# Substitutions in a minibinder against a stress-response A/B barrel protein

The target is a stress-response A/B barrel domain-containing protein from Actinomycetes.

Target sequence: MFRHVVMFTWTEAATEDQKTEVATRLRELPAVIGELRDYVVGADAGINEGNYDFAVVADFDSPEDYLVYRDHPTHRAVIAEFIAPIVASRAAVQYAF

Starting binder sequence: SAKREARKKGKKKLLKLFEEMAKEEGLEAITKGDVNHINTSIDLLLEFEDSYEEAEKAFLKILANTAKEIKKREAEAKAAQQ

Computed backbone of the complex, before any changes:
Amino acid sequence: MFRHVVMFTWTEAATEDQKTEVATRLRELPAVIGELRDYVVGADAGINEGNYDFAVVADFDSPEDYLVYRDHPTHRAVIAEFIAPIVASRAAVQYAF
Amino acid sequence: SAKREARKKGKKKLLKLFEEMAKEEGLEAITKGDVNHINTSIDLLLEFEDSYEEAEKAFLKILANTAKEIKKREAEAKAAQQ
């Protein structure tokens, strides 16, 4: 199995509708990207100060299946149309398990 | 590599568009948060768009919105001084 983890912070100007749209559009990806074995996204719960705002955990059978997801036009469109306009920072890690 | 150099060149071009917009609009209140947003959005667009041209097109929309937000903050700050 191969896991891809990404976290974002949003700009101060980002609206709740914009943040919700990101989650909605990302949750549509498993229906069109069969390589996604498990796909969980969500906003930070707000319990602790200093956390990132949003996380994606995506699981694949292999790194090659991750590359199909990475390069998939629907995934790229979500990034360009919904994430890039409101993103402040990004961190990511990927590992086999 | 050629891919890494092309991305560096693309980022320099997009950052120059931001600098030119800031100068043309006379923006005085650019924050560290604005710079972080610009850099992170550029990195994402160059990584994931099909071409530099598509990345630039998407980035110009981000620049227009960023200018509006900065001008709004400047106007609010000026009003608060009165």
């Amino acid at each position: 199995m191969f896991r891809h983890v990404v976290m974002f912070t949003w700009t101060e100007a980002a609206t709740e509708d914009q943040k919700t749209e990101v989650a909605t559009r990302l949750r549509e990806l498993p229906a069109v990207i069969g390589e996604l074995r498990d796909y969980v996204v969500g906003a930070d719960a707000g319990i602790n100060e200093g956390n990132y705002d949003f996380a994606v955990v995506a699981d694949f059978d292999s790194p090659e299946d991750y590359l199909v997801y990475r390069d998939h036009p629907t995934h790229r469109a979500v990034i360009a149309e919904f994430i890039a306009p409101i993103v402040a920072s990004r961190a990511a890690v990927q590992y086999a398990f | 590599s050629a891919k890494r150099e092309a991305r560096k060149k693309g980022k320099k071009k997009l950052l120059k568009l931001f600098e030119e917009m800031a100068k043309e609009e006379g923006l005085e209140a650019i924050t560290k948060g604005d710079v972080n947003h610009i850099n992170t959005s550029i990195d994402l667009l160059l990584e994931f768009e099909d071409s530099y041209e598509e990345a630039e097109k998407a980035f110009l929309k981000i620049l227009a919105n960023t200018a509006k937000e900065i001008k709004k903050r400047e106007a609010e700050a000026k009003a608060a001084q009165q």

Every structure and binding effect described here is predicted by computer, not measured.

## Leucine in place of Ser41

The first variant puts leucine in place of Ser41, which sits on the binder's second helix against target Ala84. Predicted binding is reduced relative to the starting design, which stays the parent, meaning the best design so far. Leucine reaches only the same alanine, suggesting that its bulk is unwelcome here.

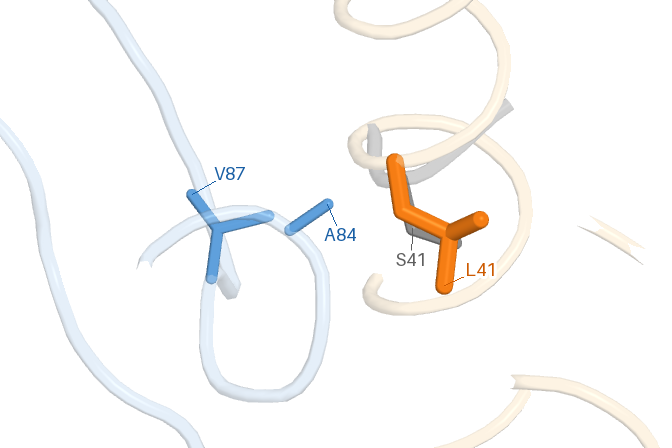
Leucine (orange) in place of binder Ser41 (gray), with target Ala84 and Val87 (blue). Only one of the repeated predictions is pictured each time, with dashes for its possible hydrogen bonds; the text goes by what most predictions agree on, which may be fewer bonds.

## Tryptophan in place of Ile62

On the binder's third helix, Ile62 rests against target Ala84 and Pro85. With tryptophan in its place, the modelled interaction gets weaker. Tryptophan keeps both partners and hydrogen-bonds to the Ala84 backbone, but binder Leu44 loses target Ile79. The large ring may disturb neighboring packing.

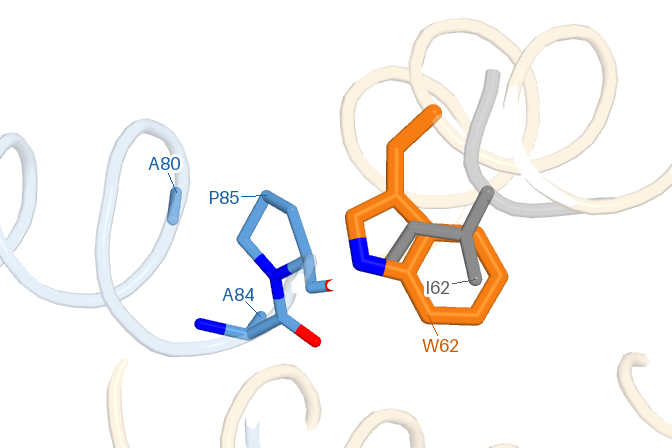
Tryptophan in place of Ile62, beside target Ala80, Ala84 and Pro85.

## Arginine in place of Leu44

Arginine goes in place of Leu44, a second-helix residue touching target Ile79, Val87 and Arg90. This variant is far less likely to bind, by the model, and cannot be placed reliably on the target. A positive charge probably suits neither the hydrophobic patch nor the nearby target arginine.

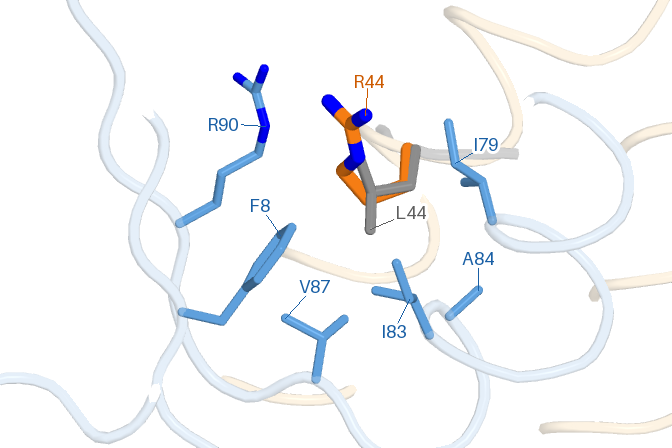
Arginine in place of Leu44, with target residues including Ile79, Val87 and Arg90.

## Methionine in place of Thr40, tryptophan in place of Ser41

This variant combines methionine in place of Thr40 with tryptophan in place of Ser41. The threonine lies along target Val87, Ala88 and Ser89, hydrogen-bonding to the Ala88 backbone, while the serine meets target Ala84.

Predicted binding is greatly reduced, and no dependable bound arrangement emerges. Crowding is plausible, though this pair cannot separate the two effects.

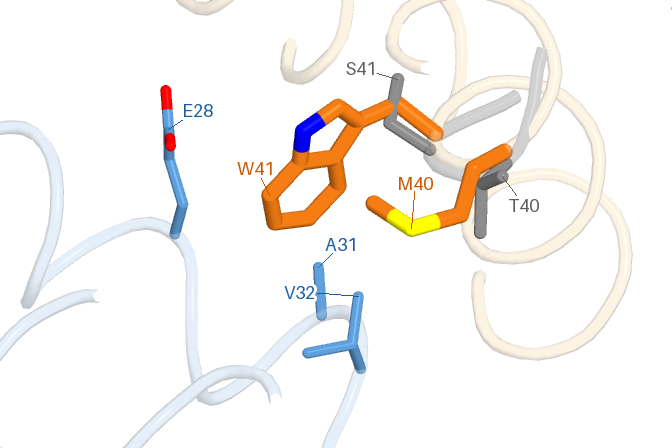
Methionine and tryptophan in place of Thr40 and Ser41, with the old binder overlaid on the new pose near target Glu28, Ala31 and Val32.

## Phenylalanine in place of Asp50

Asp50, in a binder loop, forms a salt bridge with target Arg76. Phenylalanine in its place leaves predicted binding essentially unchanged, and the parent stays. The ring lies against target Arg76 and Ala80, while binder Leu44 loses target Ile79 and binder Lys3 nears the like-charged target Arg70. Gains and losses may cancel.

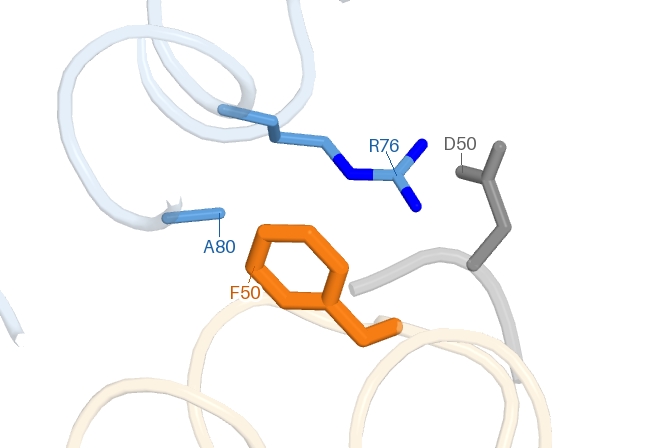
Phenylalanine in place of Asp50, beside target Arg76 and Ala80.

## Glutamine in place of Ile62

Glutamine goes in place of Ile62, the binder residue against target Ala84 and Pro85. The modelled interaction is about as strong as before, and the substitution is not kept. Glutamine retains only Pro85, so this position seems to tolerate a polar side chain of moderate size.

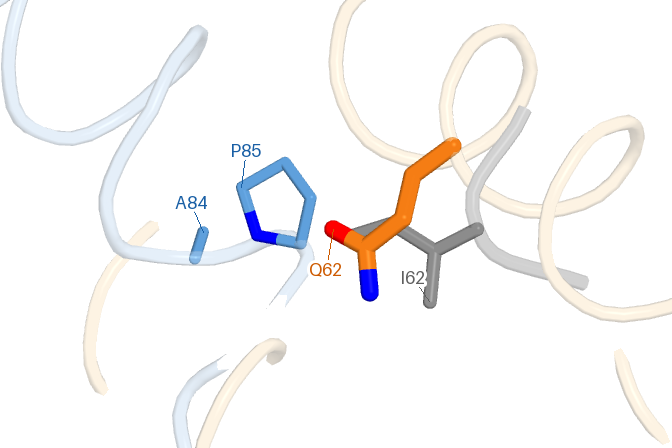
Glutamine in place of Ile62, with target Ala84 and Pro85.

## Isoleucine in place of His37

His37, on the binder's second helix, touches target Thr11, Pro85 and Ile86 and hydrogen-bonds to the backbone of target Val87. With isoleucine in its place, predicted binding drops sharply.

Isoleucine contacts only target Thr11 and Ala88, and its side chain cannot form hydrogen bonds. Histidine probably supplies both a fitting shape and a polar anchor for this target loop.

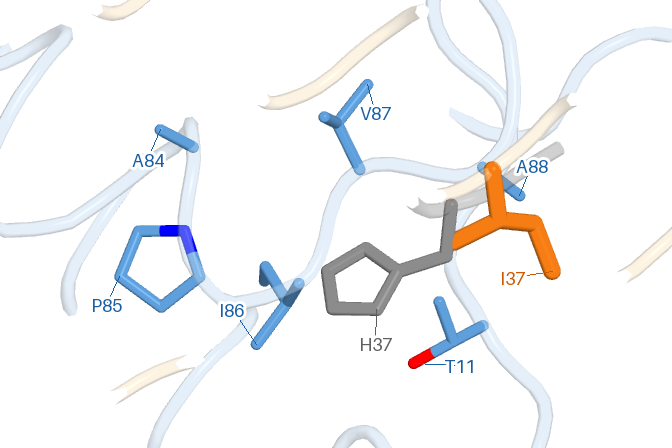
Isoleucine in place of His37, with target Thr11 and Ala84 through Ala88.

## Alanine in place of Asp50

Alanine in place of Asp50 removes the binder loop's salt bridge to target Arg76. Predicted binding is improved, and this variant becomes the parent.

Alanine only grazes Arg76. Elsewhere, binder His37 gains a hydrogen bond to the target Pro85 backbone and binder Phe48 reaches target Arg90, while binder Glu69 leaves target Ala13. The salt bridge appears dispensable, and a small residue may let the binder settle better than aspartate or phenylalanine does.

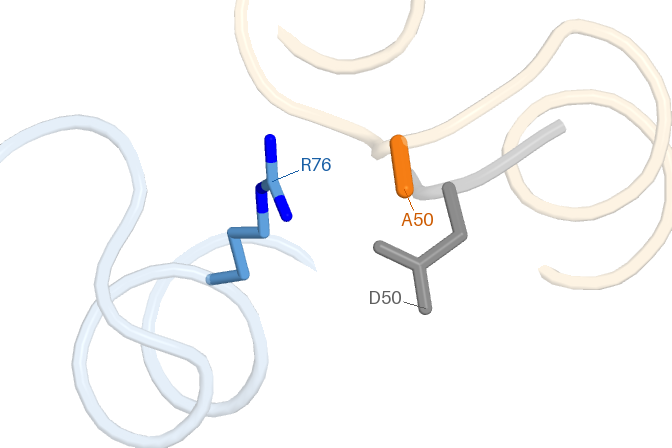
Alanine in place of Asp50, near target Arg76.

## Arginine in place of Thr66

Thr66, on the binder's third helix, has no consistent contact with the target. Arginine in its place weakens the modelled interaction. It merely brushes target Thr11 and Ala13 and forms no salt bridge, so the long, charged side chain seems to offer little, though the contacts do not explain the loss.

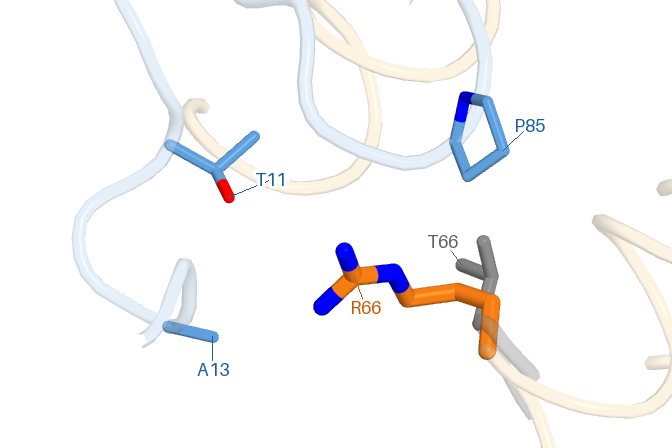
Arginine in place of Thr66, near target Thr11, Ala13 and Pro85.

## Methionine in place of Ala58

Methionine goes in place of Ala58, a third-helix residue just within reach of target Ala80. The variant is less likely to bind, by the model. Methionine presses against target Ala80 and Glu81, but binder Phe48 loses target Arg90. Filling this space may shift the neighboring helix.

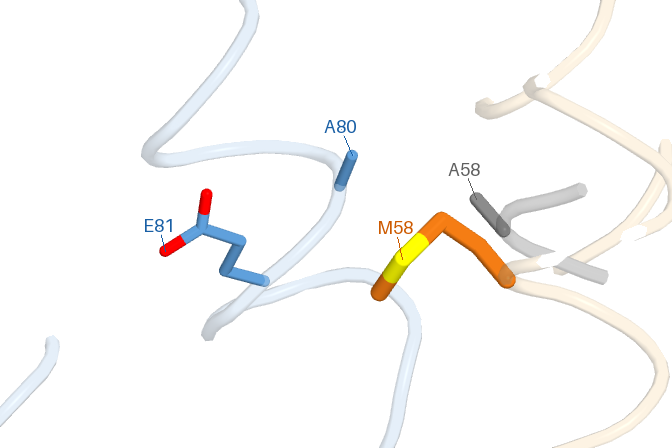
Methionine in place of Ala58, beside target Ala80 and Glu81.

## Serine in place of Glu49

In the parent, loop residue Glu49 only skims target Arg76 and Ala80. With serine in its place, the modelled interaction gets stronger, and Ser49 joins Ala50 in the new parent. Serine keeps just a faint touch on Arg76. The contacts give no clear explanation, although this loop may favor small, neutral residues.

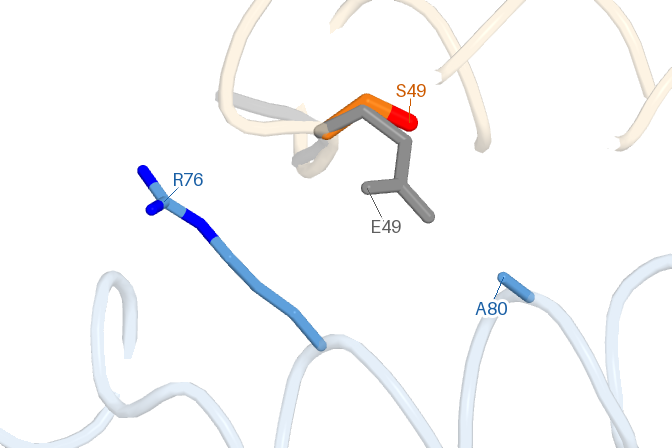
Serine in place of Glu49, near target Arg76 and Ala80.

## Isoleucine in place of Leu44, leucine in place of Phe48

The second helix takes isoleucine in place of Leu44 and leucine in place of Phe48. Leu44 now contacts target Ile79, Ile83 and Ala84. Phe48 lies among target Arg70, His75, Ile79 and Arg90, with a backbone hydrogen bond to target Arg76. Together, the substitutions reduce predicted binding.

Ile44 meets target Val87 and Arg90 instead, while Leu48 keeps the hydrogen bond but loses His75 and Arg90. Both remain hydrophobic, which points to shape as the problem at either position or both.

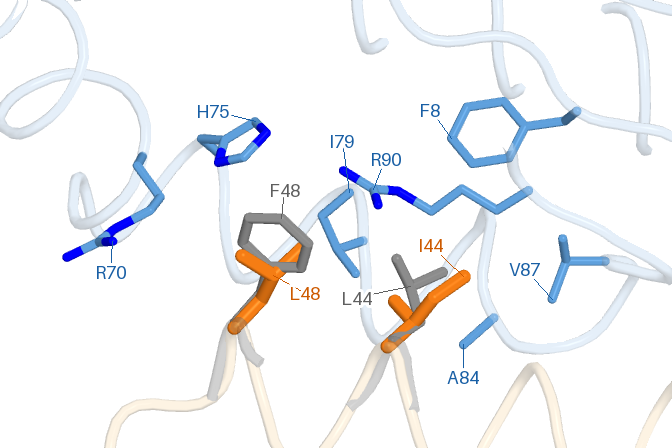
Isoleucine and leucine in place of Leu44 and Phe48, with target residues including Arg70, Ile79, Val87 and Arg90.

## Aspartate in place of Phe48

Aspartate in place of Phe48 puts a negative charge where the ring meets target Arg70, His75, Ile79 and Arg90. The modelled interaction gets weaker.

Aspartate keeps Ile79 and the backbone hydrogen bond to target Arg76, but forms no salt bridge despite the nearby arginines. An unpaired charge beside a hydrophobic residue is probably costly.

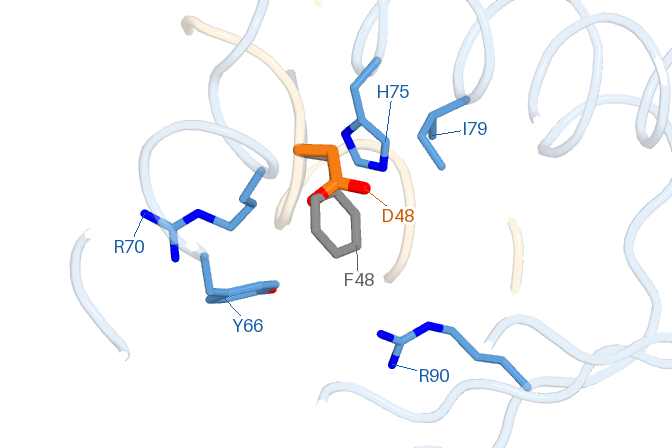
Aspartate in place of Phe48, with target Tyr66, Arg70, His75, Ile79 and Arg90.

## Glutamine in place of Asn36, asparagine in place of Phe48

This variant has glutamine in place of Asn36, which lightly touches target Ala88, and asparagine in place of Phe48, which contacts target Arg70, His75, Arg76, Ile79 and Arg90. It is more likely to bind, by the model, and both second-helix substitutions pass into the parent.

Gln36 makes fuller contact with Ala88, while Asn48 retains only Ile79. Glutamine's extra reach may help, and neutral asparagine may avoid aspartate's penalty, but neither can be credited alone. In this combination, the aromatic ring appears unnecessary.

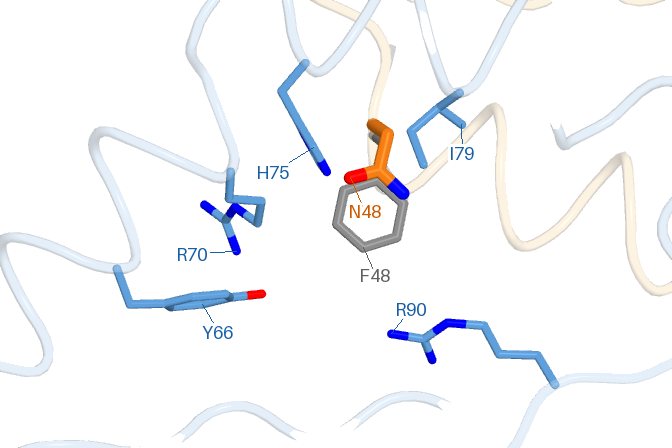
Asparagine in place of Phe48, with target Tyr66, Arg70, His75, Ile79 and Arg90.

## Threonine in place of Gln36, glutamine in place of Glu47

Threonine goes in place of Gln36, which rests on target Ala88, and glutamine in place of Glu47, which grazes target Arg70. Predicted binding is reduced.

Thr36 only brushes target Ala88 and Ser89, and Gln47 sits loosely by target Tyr66, Arg70 and Arg90. Looser packing at position 36 could be responsible, as could losing a negative charge near the arginines.

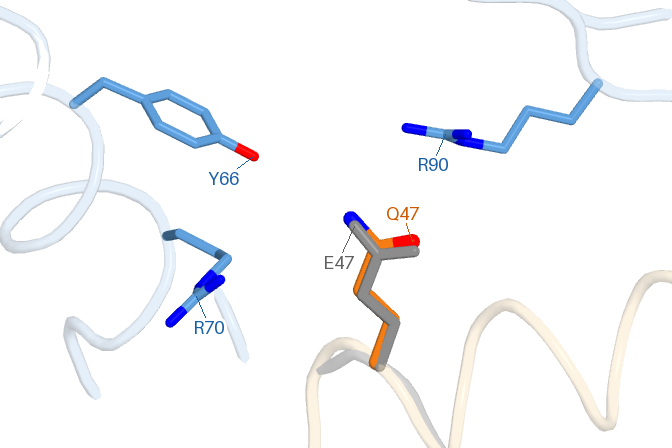
Glutamine in place of Glu47, near target Tyr66, Arg70 and Arg90.

## Serine in place of Leu44

Serine in place of Leu44 sets a small polar group where leucine meets target Ile79, Ile83 and Ala84. The modelled interaction gets much weaker. Serine scarcely reaches target Ile79 and Arg90. Binder Asn48 gains a backbone hydrogen bond to target Arg76, apparently too little to offset the lost hydrophobic packing.

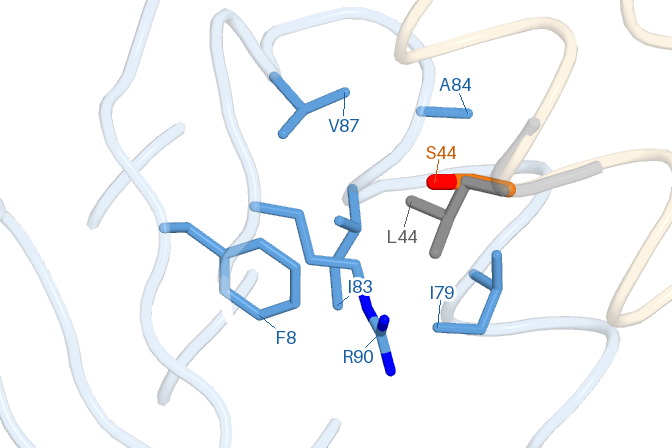
Serine in place of Leu44, with target residues including Ile79, Ile83, Ala84 and Arg90.

## Glycine in place of Leu44

Glycine in place of Leu44 removes the side chain facing target Ile79, Ile83 and Ala84. Predicted binding falls steeply. Only a marginal contact with Ile79 remains at this position. As with serine, the uncovered hydrophobic patch is the likely cause, and glycine may also loosen the helix.

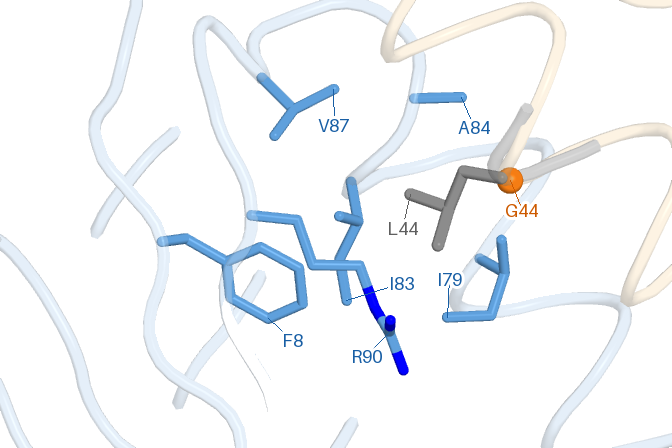
Glycine in place of Leu44, with target residues including Ile79, Ile83 and Ala84.

## Tyrosine in place of Ile62

Tyrosine goes in place of Ile62, which still contacts target Ala84 and Pro85. By the model, this variant is much less likely to bind. Tyrosine has the same partners, so contacts alone do not explain the drop. Since tryptophan also fares poorly while glutamine is tolerated, a bulky, rigid ring probably fits badly.

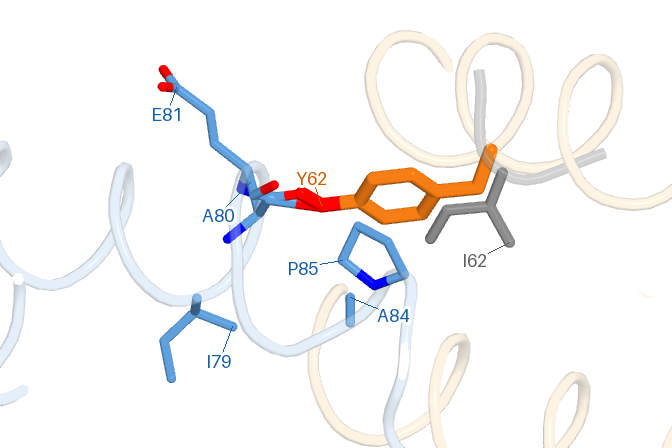
Tyrosine in place of Ile62, with target residues including Ala80, Ala84 and Pro85.

## Tryptophan in place of Ser41

Here tryptophan in place of Ser41, opposite target Ala84, is the only substitution. Predicted binding is greatly reduced, and the binder's placement becomes uncertain. Taken with the leucine variant, this suggests a tight space. Tryptophan could also account for the earlier result with Met40, although the parent differs.

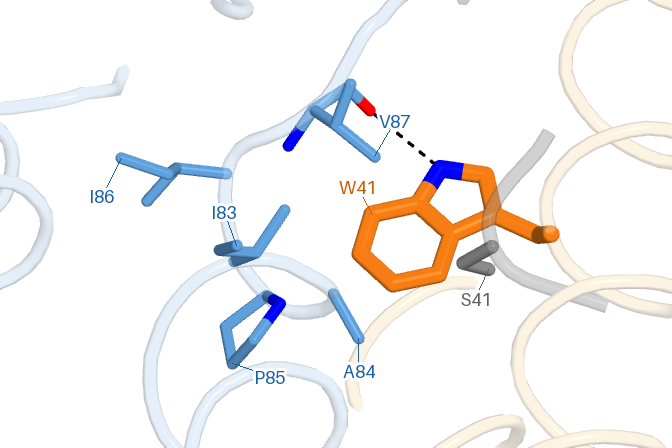
Tryptophan in place of Ser41, with target Ile83 through Val87.

## The resulting design: Gln36, Asn48, Ser49 and Ala50

The best design has glutamine in place of Asn36, asparagine in place of Phe48, serine in place of Glu49 and alanine in place of Asp50. Its predicted binding is greatly improved over the start, and its interface is modelled with confidence.

Final binder sequence: SAKREARKKGKKKLLKLFEEMAKEEGLEAITKGDVQHINTSIDLLLENSASYEEAEKAFLKILANTAKEIKKREAEAKAAQQ

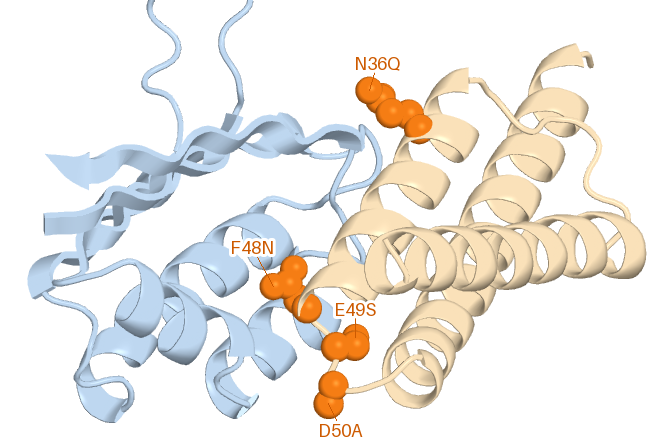
The final complex, with the target pale blue, the binder pale orange and the substituted side chains as orange spheres.

## What the predictions favor

The predictions favor a binder helix lying along the target from Ile79 to Ser89. Binder Leu44 covers target Ile79, Ile83 and Ala84, with binder Leu45 alongside on target Ala80 and Ala84. Binder His37 and Thr40 hydrogen-bond to the target backbone at Val87 and Ala88, respectively. The case for keeping Leu44 and His37 is the clearest, since Thr40 is never varied alone and Leu45 is untested.

Around this core, the model prefers a small residue at binder position 41, alanine over methionine at 58, and a medium-sized, nonaromatic side chain at 62. It also favors small, neutral residues at 49 and 50, and Gln36 paired with Asn48.

The predictions argue against bulk at 41, aromatic rings at 62, arginine or tiny residues at 44, isoleucine at 37, aspartate at 48 and arginine at 66. On this target, a close fit at the core appears to matter more for predicted binding than extra contacts from larger side chains.